Mutations of a nanobody against a DinB family protein

The nanobody covered a largely helical surface of a DinB family protein from Flammeovirgaceae, together with neighboring loops. Acidic, basic and hydrophobic side chains were interspersed there with several histidines.

Target sequence, possibly one domain of the protein: MTDIEPIKKNLKDGPLFLENMLKEIPEGLLKERRIKGKWSIHEHACHLVDVQQMINARFIKFRDEEKPEVKPYLPGTNVADDFLMELPLKETVAKFTEFREELLEIVADFDEQVWQKKVIHPEYEPFNPYIFLRHVMMHDHFHMYRIEESWLTNQAFLRIV

Starting nanobody, 122 residues: QVQLVETGGGLVQAGGSLRLSCAASGNTDDISGMGWYRQAPGKQRELVAAILTKGITGYADSVQGRFTISRDNAKNAVYLQMNSLTPEDTAVYFCNARVSTLSGGEGPYGYWGQGTQVTVSS

Predicted structure:
């Protein structure tokens, strides 16, 4: 687990990466669902903030419980997310920094035993707080990749059915 | 698991006001926000108002300026103040406690109340 500090640094900088990317994107593209069956840039960006409360609650649970377990959620059936679309983008994204600072404070004093604590997960084995921390970093970049893809892809290569 | 109990629906004349309440009970640790949705007969359920745990709010264009969503974190409750009601606001109103996940990405799910009828007469 020699990469915990690099991962924390990446997580700390994540809101800046998102905010700077969004500043480059023409306003007219933000709410457009340019790829059939996929979220808009607006939805992806708001999702990164929306999920932070759950992420932070999970790290607290993993720290404090002897045998933590993550329970499965039933997936939604609607690919569009009107809840996210109605959130004000700039105000919502401004909260990302606050949530990320809270995350880093929660995990600041985790030791090796906490990072390696077994977590019962319905889909993943093995699973522990270290794997989850890395997963959160990868999740940030997954959605930022989708934002950039939706922005940069030439209209001629977007097939609207 | 979370249980949602809605109150405050009823019959009101156009131009009138109603206040909907939704109380959440159970384990709310995974709730990222709450929302009010509505469904008129023969139509899809649509979002009316949304609130995140840190107080960010959003509204459908059709209710902007007339409806106000608010949250009382101490009571685990969310409210919808509905002013200047019109017959087009007639619907069953549902409270939703939103859960977002990291896996599978798009289209989160959550917990739903039973719905409360709002009828606006002309």
């Amino acid at each position: 687990m020699t990469d915990i500090e690099p991962i924390k640094k990446n997580l700390k900088d994540g809101p800046l990466f998102l905010e700077n990317m969004l500043k480059e994107i023409p306003e007219g593209l933000l709410k457009e669902r340019r790829i059939k069956g996929k979220w808009s840039i607006h939805e992806h960006a708001c999702h990164l903030v929306d999920v932070q409360q759950m992420i932070n609650a999970r790290f607290i649970k993993f720290r404090d419980e002897e045998k933590p377990e993550v329970k499965p959620y039933l997936p939604g059936t609607n690919v569009a997310d009107d809840f996210l679309m109605e959130l004000p983008l700039k105000e919502t994204v401004a909260k990302f920094t606050e949530f990320r600072e809270e995350l880093l404070e929660i995990v600041a004093d985790f030791d090796e035993q906490v990072w390696q604590k077994k977590v019962i997960h319905p889909e993943y084995e093995p699973f522990n707080p270290y794997i989850f921390l890395r997963h959160v970093m990868m999740h940030d970049h997954f959605h930022m990749y989708r934002i950039e893809e939706s922005w940069l892809t030439n209209q001629a290569f977007l097939r609207i059915v | 698991q979370v249980q949602l109990v809605e109150t405050g629906g009823g019959l009101v004349q156009a131009g009138g006001s109603l206040r909907l309440s939704c109380a959440a009970s159970g384990n709310t640790d995974d709730i990222s926000g709450m929302g009010w949705y509505r469904q008129a007969p023969g139509k899809q359920r649509e979002l009316v108002a949304a609130i995140l745990t840190k107080g960010i709010t959003g509204y459908a264009d059709s209710v902007q300026g007339r409806f106000t969503i608010s949250r009382d974190n101490a009571k685990n409750a969310v409210y919808l103040q509905m002013n200047s009601l019109t017959p087009e606001d007639t619907a069953v109103y549902f409270c939703n406690a939103r859960v977002s996940t990291l896996s599978g990405g798009e289209g989160p799910y959550g917990y739903w109340g039973q719905g409360t009828q709002v009828t606006v007469s002309s």

All structures were computed, and every binding outcome was a prediction from a modeled interface rather than a measurement. Numbering ran sequentially along each chain, not by an antibody scheme. Each variant carried one nanobody mutation and was compared with the baseline, the best design up to that point.

1. For the variant with L to F at position 52, in CDR2, the predicted binding affinity declined. The leucine had rested against target F83 and L87. Phenylalanine kept both and also reached target V49, D50 and T92, while binder L102 lost contact with target H135. The larger, more rigid ring may have fitted this hydrophobic patch less well despite touching more of it. Leucine was retained.

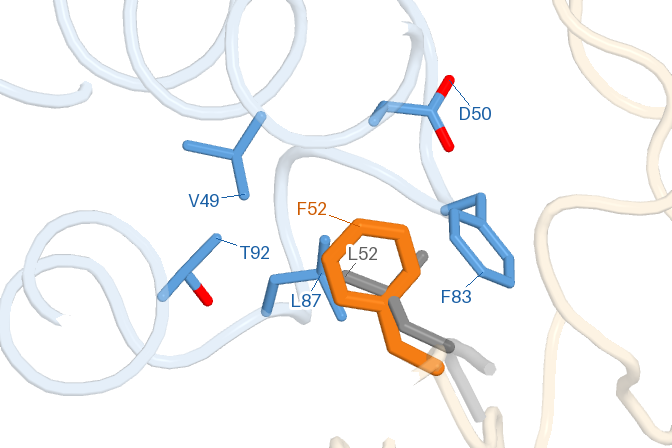
L to F at position 52 beside target V49, D50, F83, L87 and T92, with the old side chain gray, the new one orange and target residues blue. Throughout, dashed lines are the polar contacts of just the one model drawn; a bond that most other predictions lack is treated as absent in the text.

2. With L to V at position 102, in CDR3, predicted affinity was neither raised nor lowered relative to the baseline. Leucine had lain against target V51, M54, I55, F132, H135 and H139. The shorter valine reached only I55 and the two histidines, adding a backbone hydrogen bond to H135. Elsewhere, binder D30 engaged target M54 and R58, and the backbone of binder K54 bonded to target Q53. These gains may have offset the lost packing, and the baseline stood.

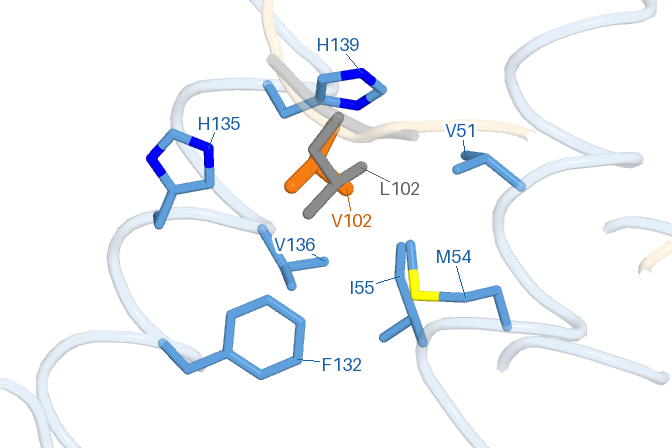
L to V at position 102, with target V51, M54, I55, F132, H135 and H139.

3. Modeling R to N at position 98, in CDR3, suggested poorer binding to the target. Arginine had formed salt bridges with target D50 and D81 and packed against D50, F83 and L84. Asparagine kept only a hydrogen bond to D50 and contact with F83, and binder S32 stopped packing against D50. New contacts from binder D30 and K54 did not compensate. This acidic site probably favored a long, positively charged side chain, and arginine stayed.

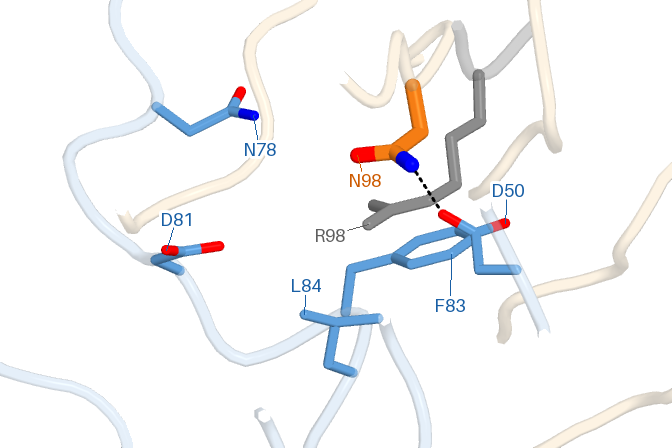
R to N at position 98, with target D50, D81, F83 and L84.

4. For the variant with L to S at position 102, the computed affinity held steady. Serine gave up all of the leucine's packing, leaving a backbone hydrogen bond to target H139, and binder V99 lost contact with target Y73. Together with the valine result, this implied that a large hydrophobic side chain was dispensable here, however well seated it looked. The baseline kept leucine.

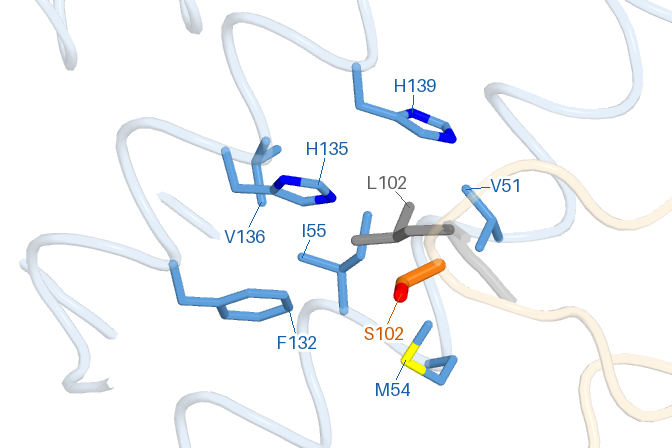
L to S at position 102, with target V51, M54, I55, F132, H135 and H139.

5. Changing D to T at position 30, in CDR1, left predicted affinity about level with the baseline. Aspartate had only grazed target M54 and Y73, and threonine made no consistent contact. There was apparently little to lose here, and the mutation was not adopted.

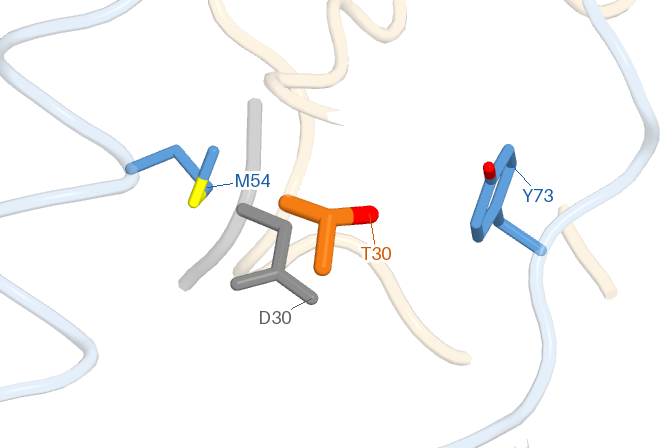
D to T at position 30, with target M54 and Y73.

6. Modeling E to D at position 106, in CDR3, suggested essentially unchanged binding. Glutamate had leaned on target W39, whereas the shorter aspartate merely brushed target Y73, G76 and T77. Binder V99 and Y109 also lost their contacts with target Y73 and P75, respectively. These loop contacts seemed to contribute little, and glutamate remained.

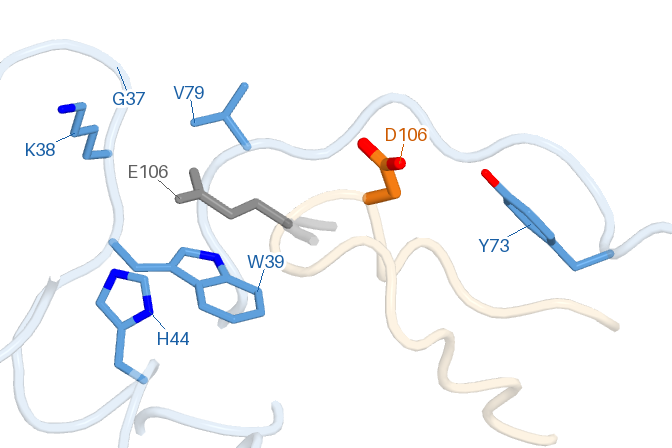
E to D at position 106, with target K38, W39, H44 and Y73.

7. For the variant with G to D at position 105, in CDR3, the predicted affinity stayed about the same. Glycine had made only passing contact with target W39. Aspartate packed against target K38 and formed a salt bridge with it. Such pairs can gain little on a flexible loop, where water competes for both charges, which may explain the result. Glycine was kept.

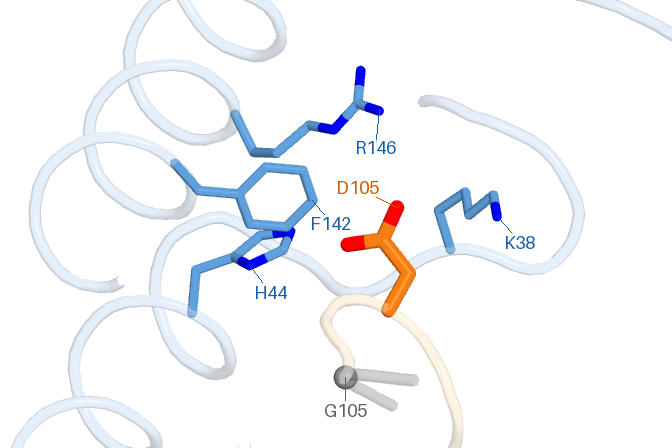
G to D at position 105, with target K38, H44, F142 and R146.

8. With G to N at position 35, in CDR1, predicted affinity fell below that of the baseline. Glycine had been at the edge of contact with target F83, and asparagine found no lasting partner. Binder A50 and L52 both lost their packing against F83, and binder R98 no longer packed against target D50. Binder D29 also came near the like charge of target E65, although binder D30 and Y37 gained polar contacts. The added side chain probably disturbed the fit around F83, and glycine was retained.

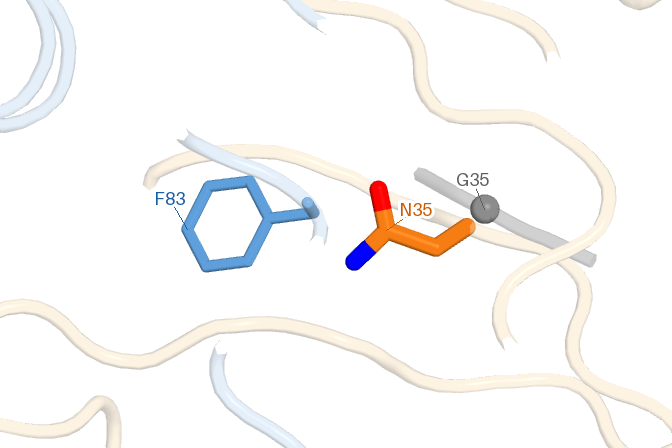
G to N at position 35, with target F83.

9. Modeling T to G at position 53, in CDR2, suggested better binding. Threonine had packed against target Q53, while glycine only skimmed target Q53 and F99. Binder D30 gained packing against target M54 and a salt bridge with R58, and binder K54 reached target K95, although binder I56 lost target P88. Removing the branched side chain may have let the loop settle more comfortably. The D30 salt bridge was an unlikely sole cause, having also appeared in variants that fared worse. This variant became the baseline.

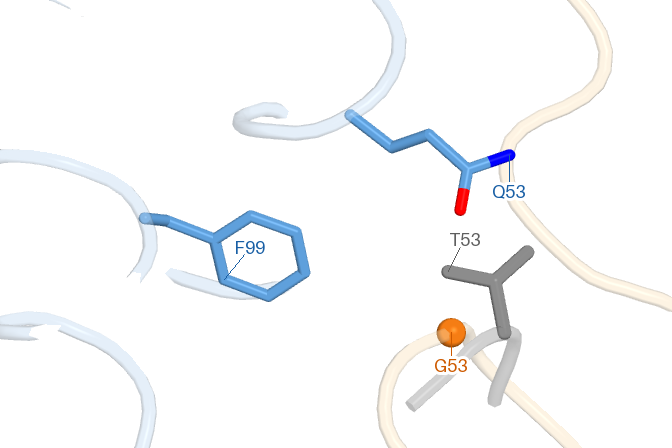
T to G at position 53, with target Q53 and F99.

10. For the variant with V to L at position 99, in CDR3, the computed affinity held steady. Both side chains packed against target Y73, and the extra carbon found no new partner. Either aliphatic residue appeared to suit the ring, and valine stayed.

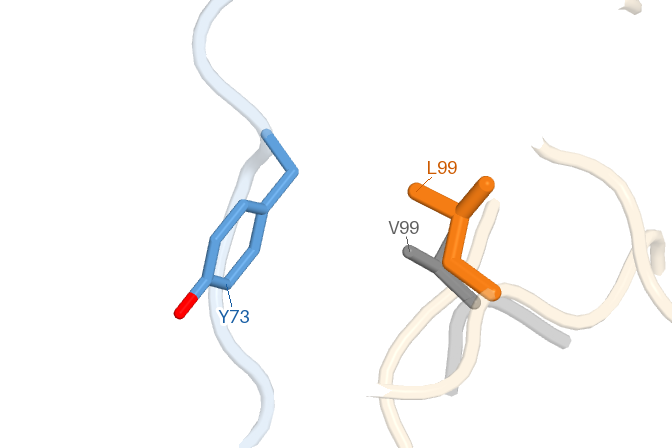
V to L at position 99, with target Y73.

11. With D to N at position 30, predicted affinity was neither appreciably raised nor lowered. In this baseline, aspartate packed against target M54 and formed a salt bridge with R58. Asparagine replaced these with a hydrogen bond to R58. As with threonine earlier, the negative charge seemed unnecessary, and the baseline was unchanged.

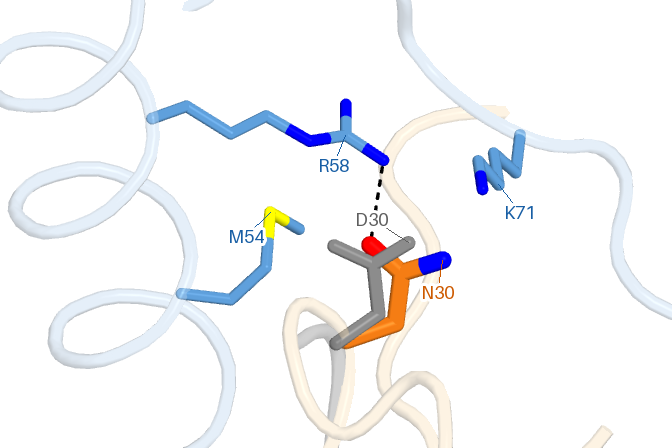
D to N at position 30, with target M54, R58 and K71.

12. Modeling P to T at position 108, in CDR3, suggested stronger binding. Proline had packed against target N78 and D81, and threonine instead formed a hydrogen bond to D81. A hydrogen-bond donor plausibly suited this carboxylate better than a nonpolar ring, though freeing the backbone from proline may also have helped. The mutation was carried forward alongside G53.

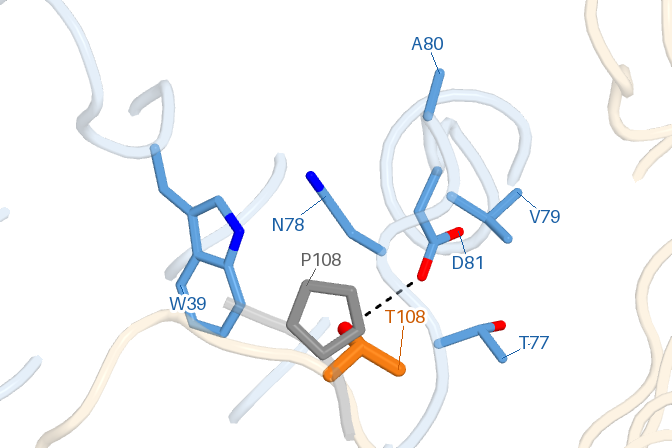
P to T at position 108, with target N78, V79, A80 and D81.

13. For the variant with D to E at position 29, in CDR1, the predicted affinity remained much the same. Aspartate had scarcely reached target A57 and K61. The longer glutamate packed against K61 and formed a salt bridge with it. As at position 105, pairing with a target lysine brought no evident benefit, and aspartate was kept.

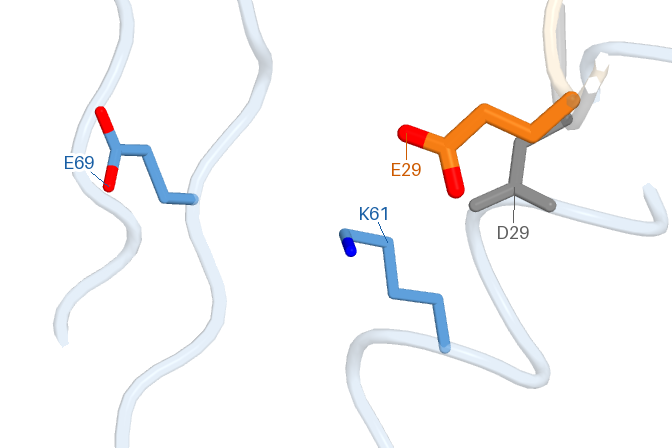
D to E at position 29, with target K61 and E69.

14. With S to D at position 100, in CDR3, predicted affinity rose above that of the baseline. Serine had formed a hydrogen bond to target D50, whereas aspartate packed against target V51. The backbone of binder G33 now bonded to D50, and binder L52 reached target V49. Binder D30, R98 and L102 lost packing against target M54, D50 and H135, respectively. The contacts did not readily explain why an acid helped so near D50, although a small repositioning of the binder may have contributed. This variant became the baseline.

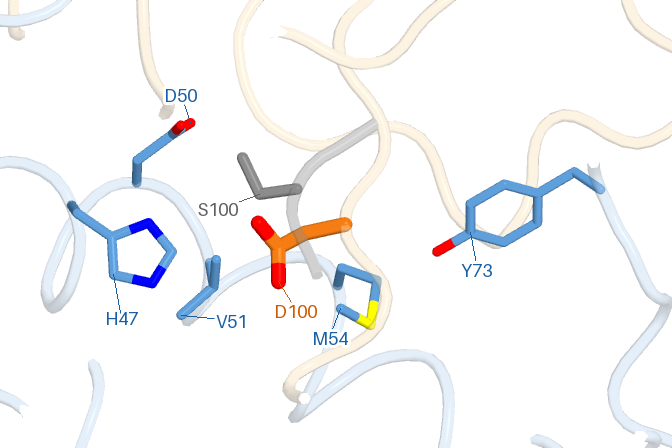
S to D at position 100, with target H47, D50, V51, M54 and Y73.

15. Modeling T to D at position 101, in CDR3, suggested little change in binding. Both residues packed against target Y73, and binder L47 lost its contact with target D82. The added charge found no partner and appeared simply to be tolerated, so threonine remained.

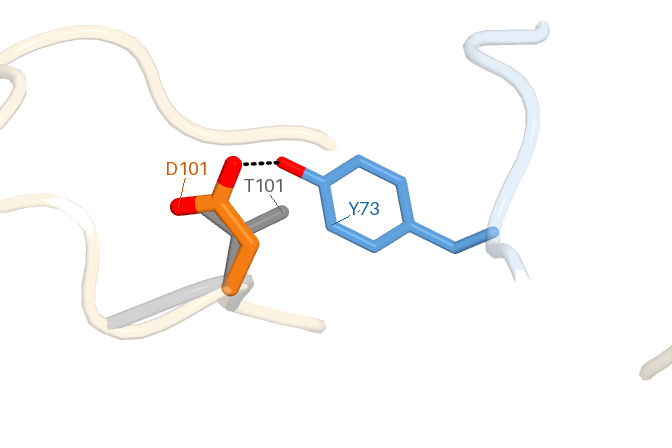
T to D at position 101, with target Y73.

The best design combined T to G at position 53, P to T at position 108 and S to D at position 100. It was predicted to bind far better than the starting nanobody, and its interface was modeled with confidence.

Final nanobody: QVQLVETGGGLVQAGGSLRLSCAASGNTDDISGMGWYRQAPGKQRELVAAILGKGITGYADSVQGRFTISRDNAKNAVYLQMNSLTPEDTAVYFCNARVDTLSGGEGTYGYWGQGTQVTVSS

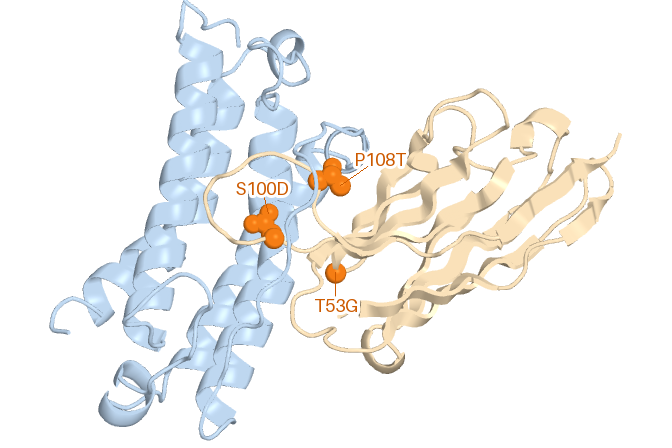
The final complex, with the target pale blue, the binder pale orange and the side chains that differ from the start as orange spheres.

The predictions favored a binder organized around target D50 and F83. In the final model, binder R98 formed a salt bridge with D50, while binder S32 and the G33 backbone supplied hydrogen bonds. Binder L47, A50, L52 and R98 surrounded F83. The preferred side chains were a long cation at 98, leucine over phenylalanine at 52, glycine at 35 and 53, aspartate at 100 and threonine at 108. The threonine's hydrogen bond was not evident in the final model, where binder Y37 bonded to target D81. Binder K54 also paired with target E102, but its contribution was untested.

Binder positions 29, 30, 99, 101, 102, 105 and 106 tolerated the mutations tried, and new salt bridges to target K38 or K61 offered no predicted gain. The predictions argued against adding bulk near target F83 at binder positions 35 or 52, and against replacing the arginine facing target D50 with a short, neutral residue.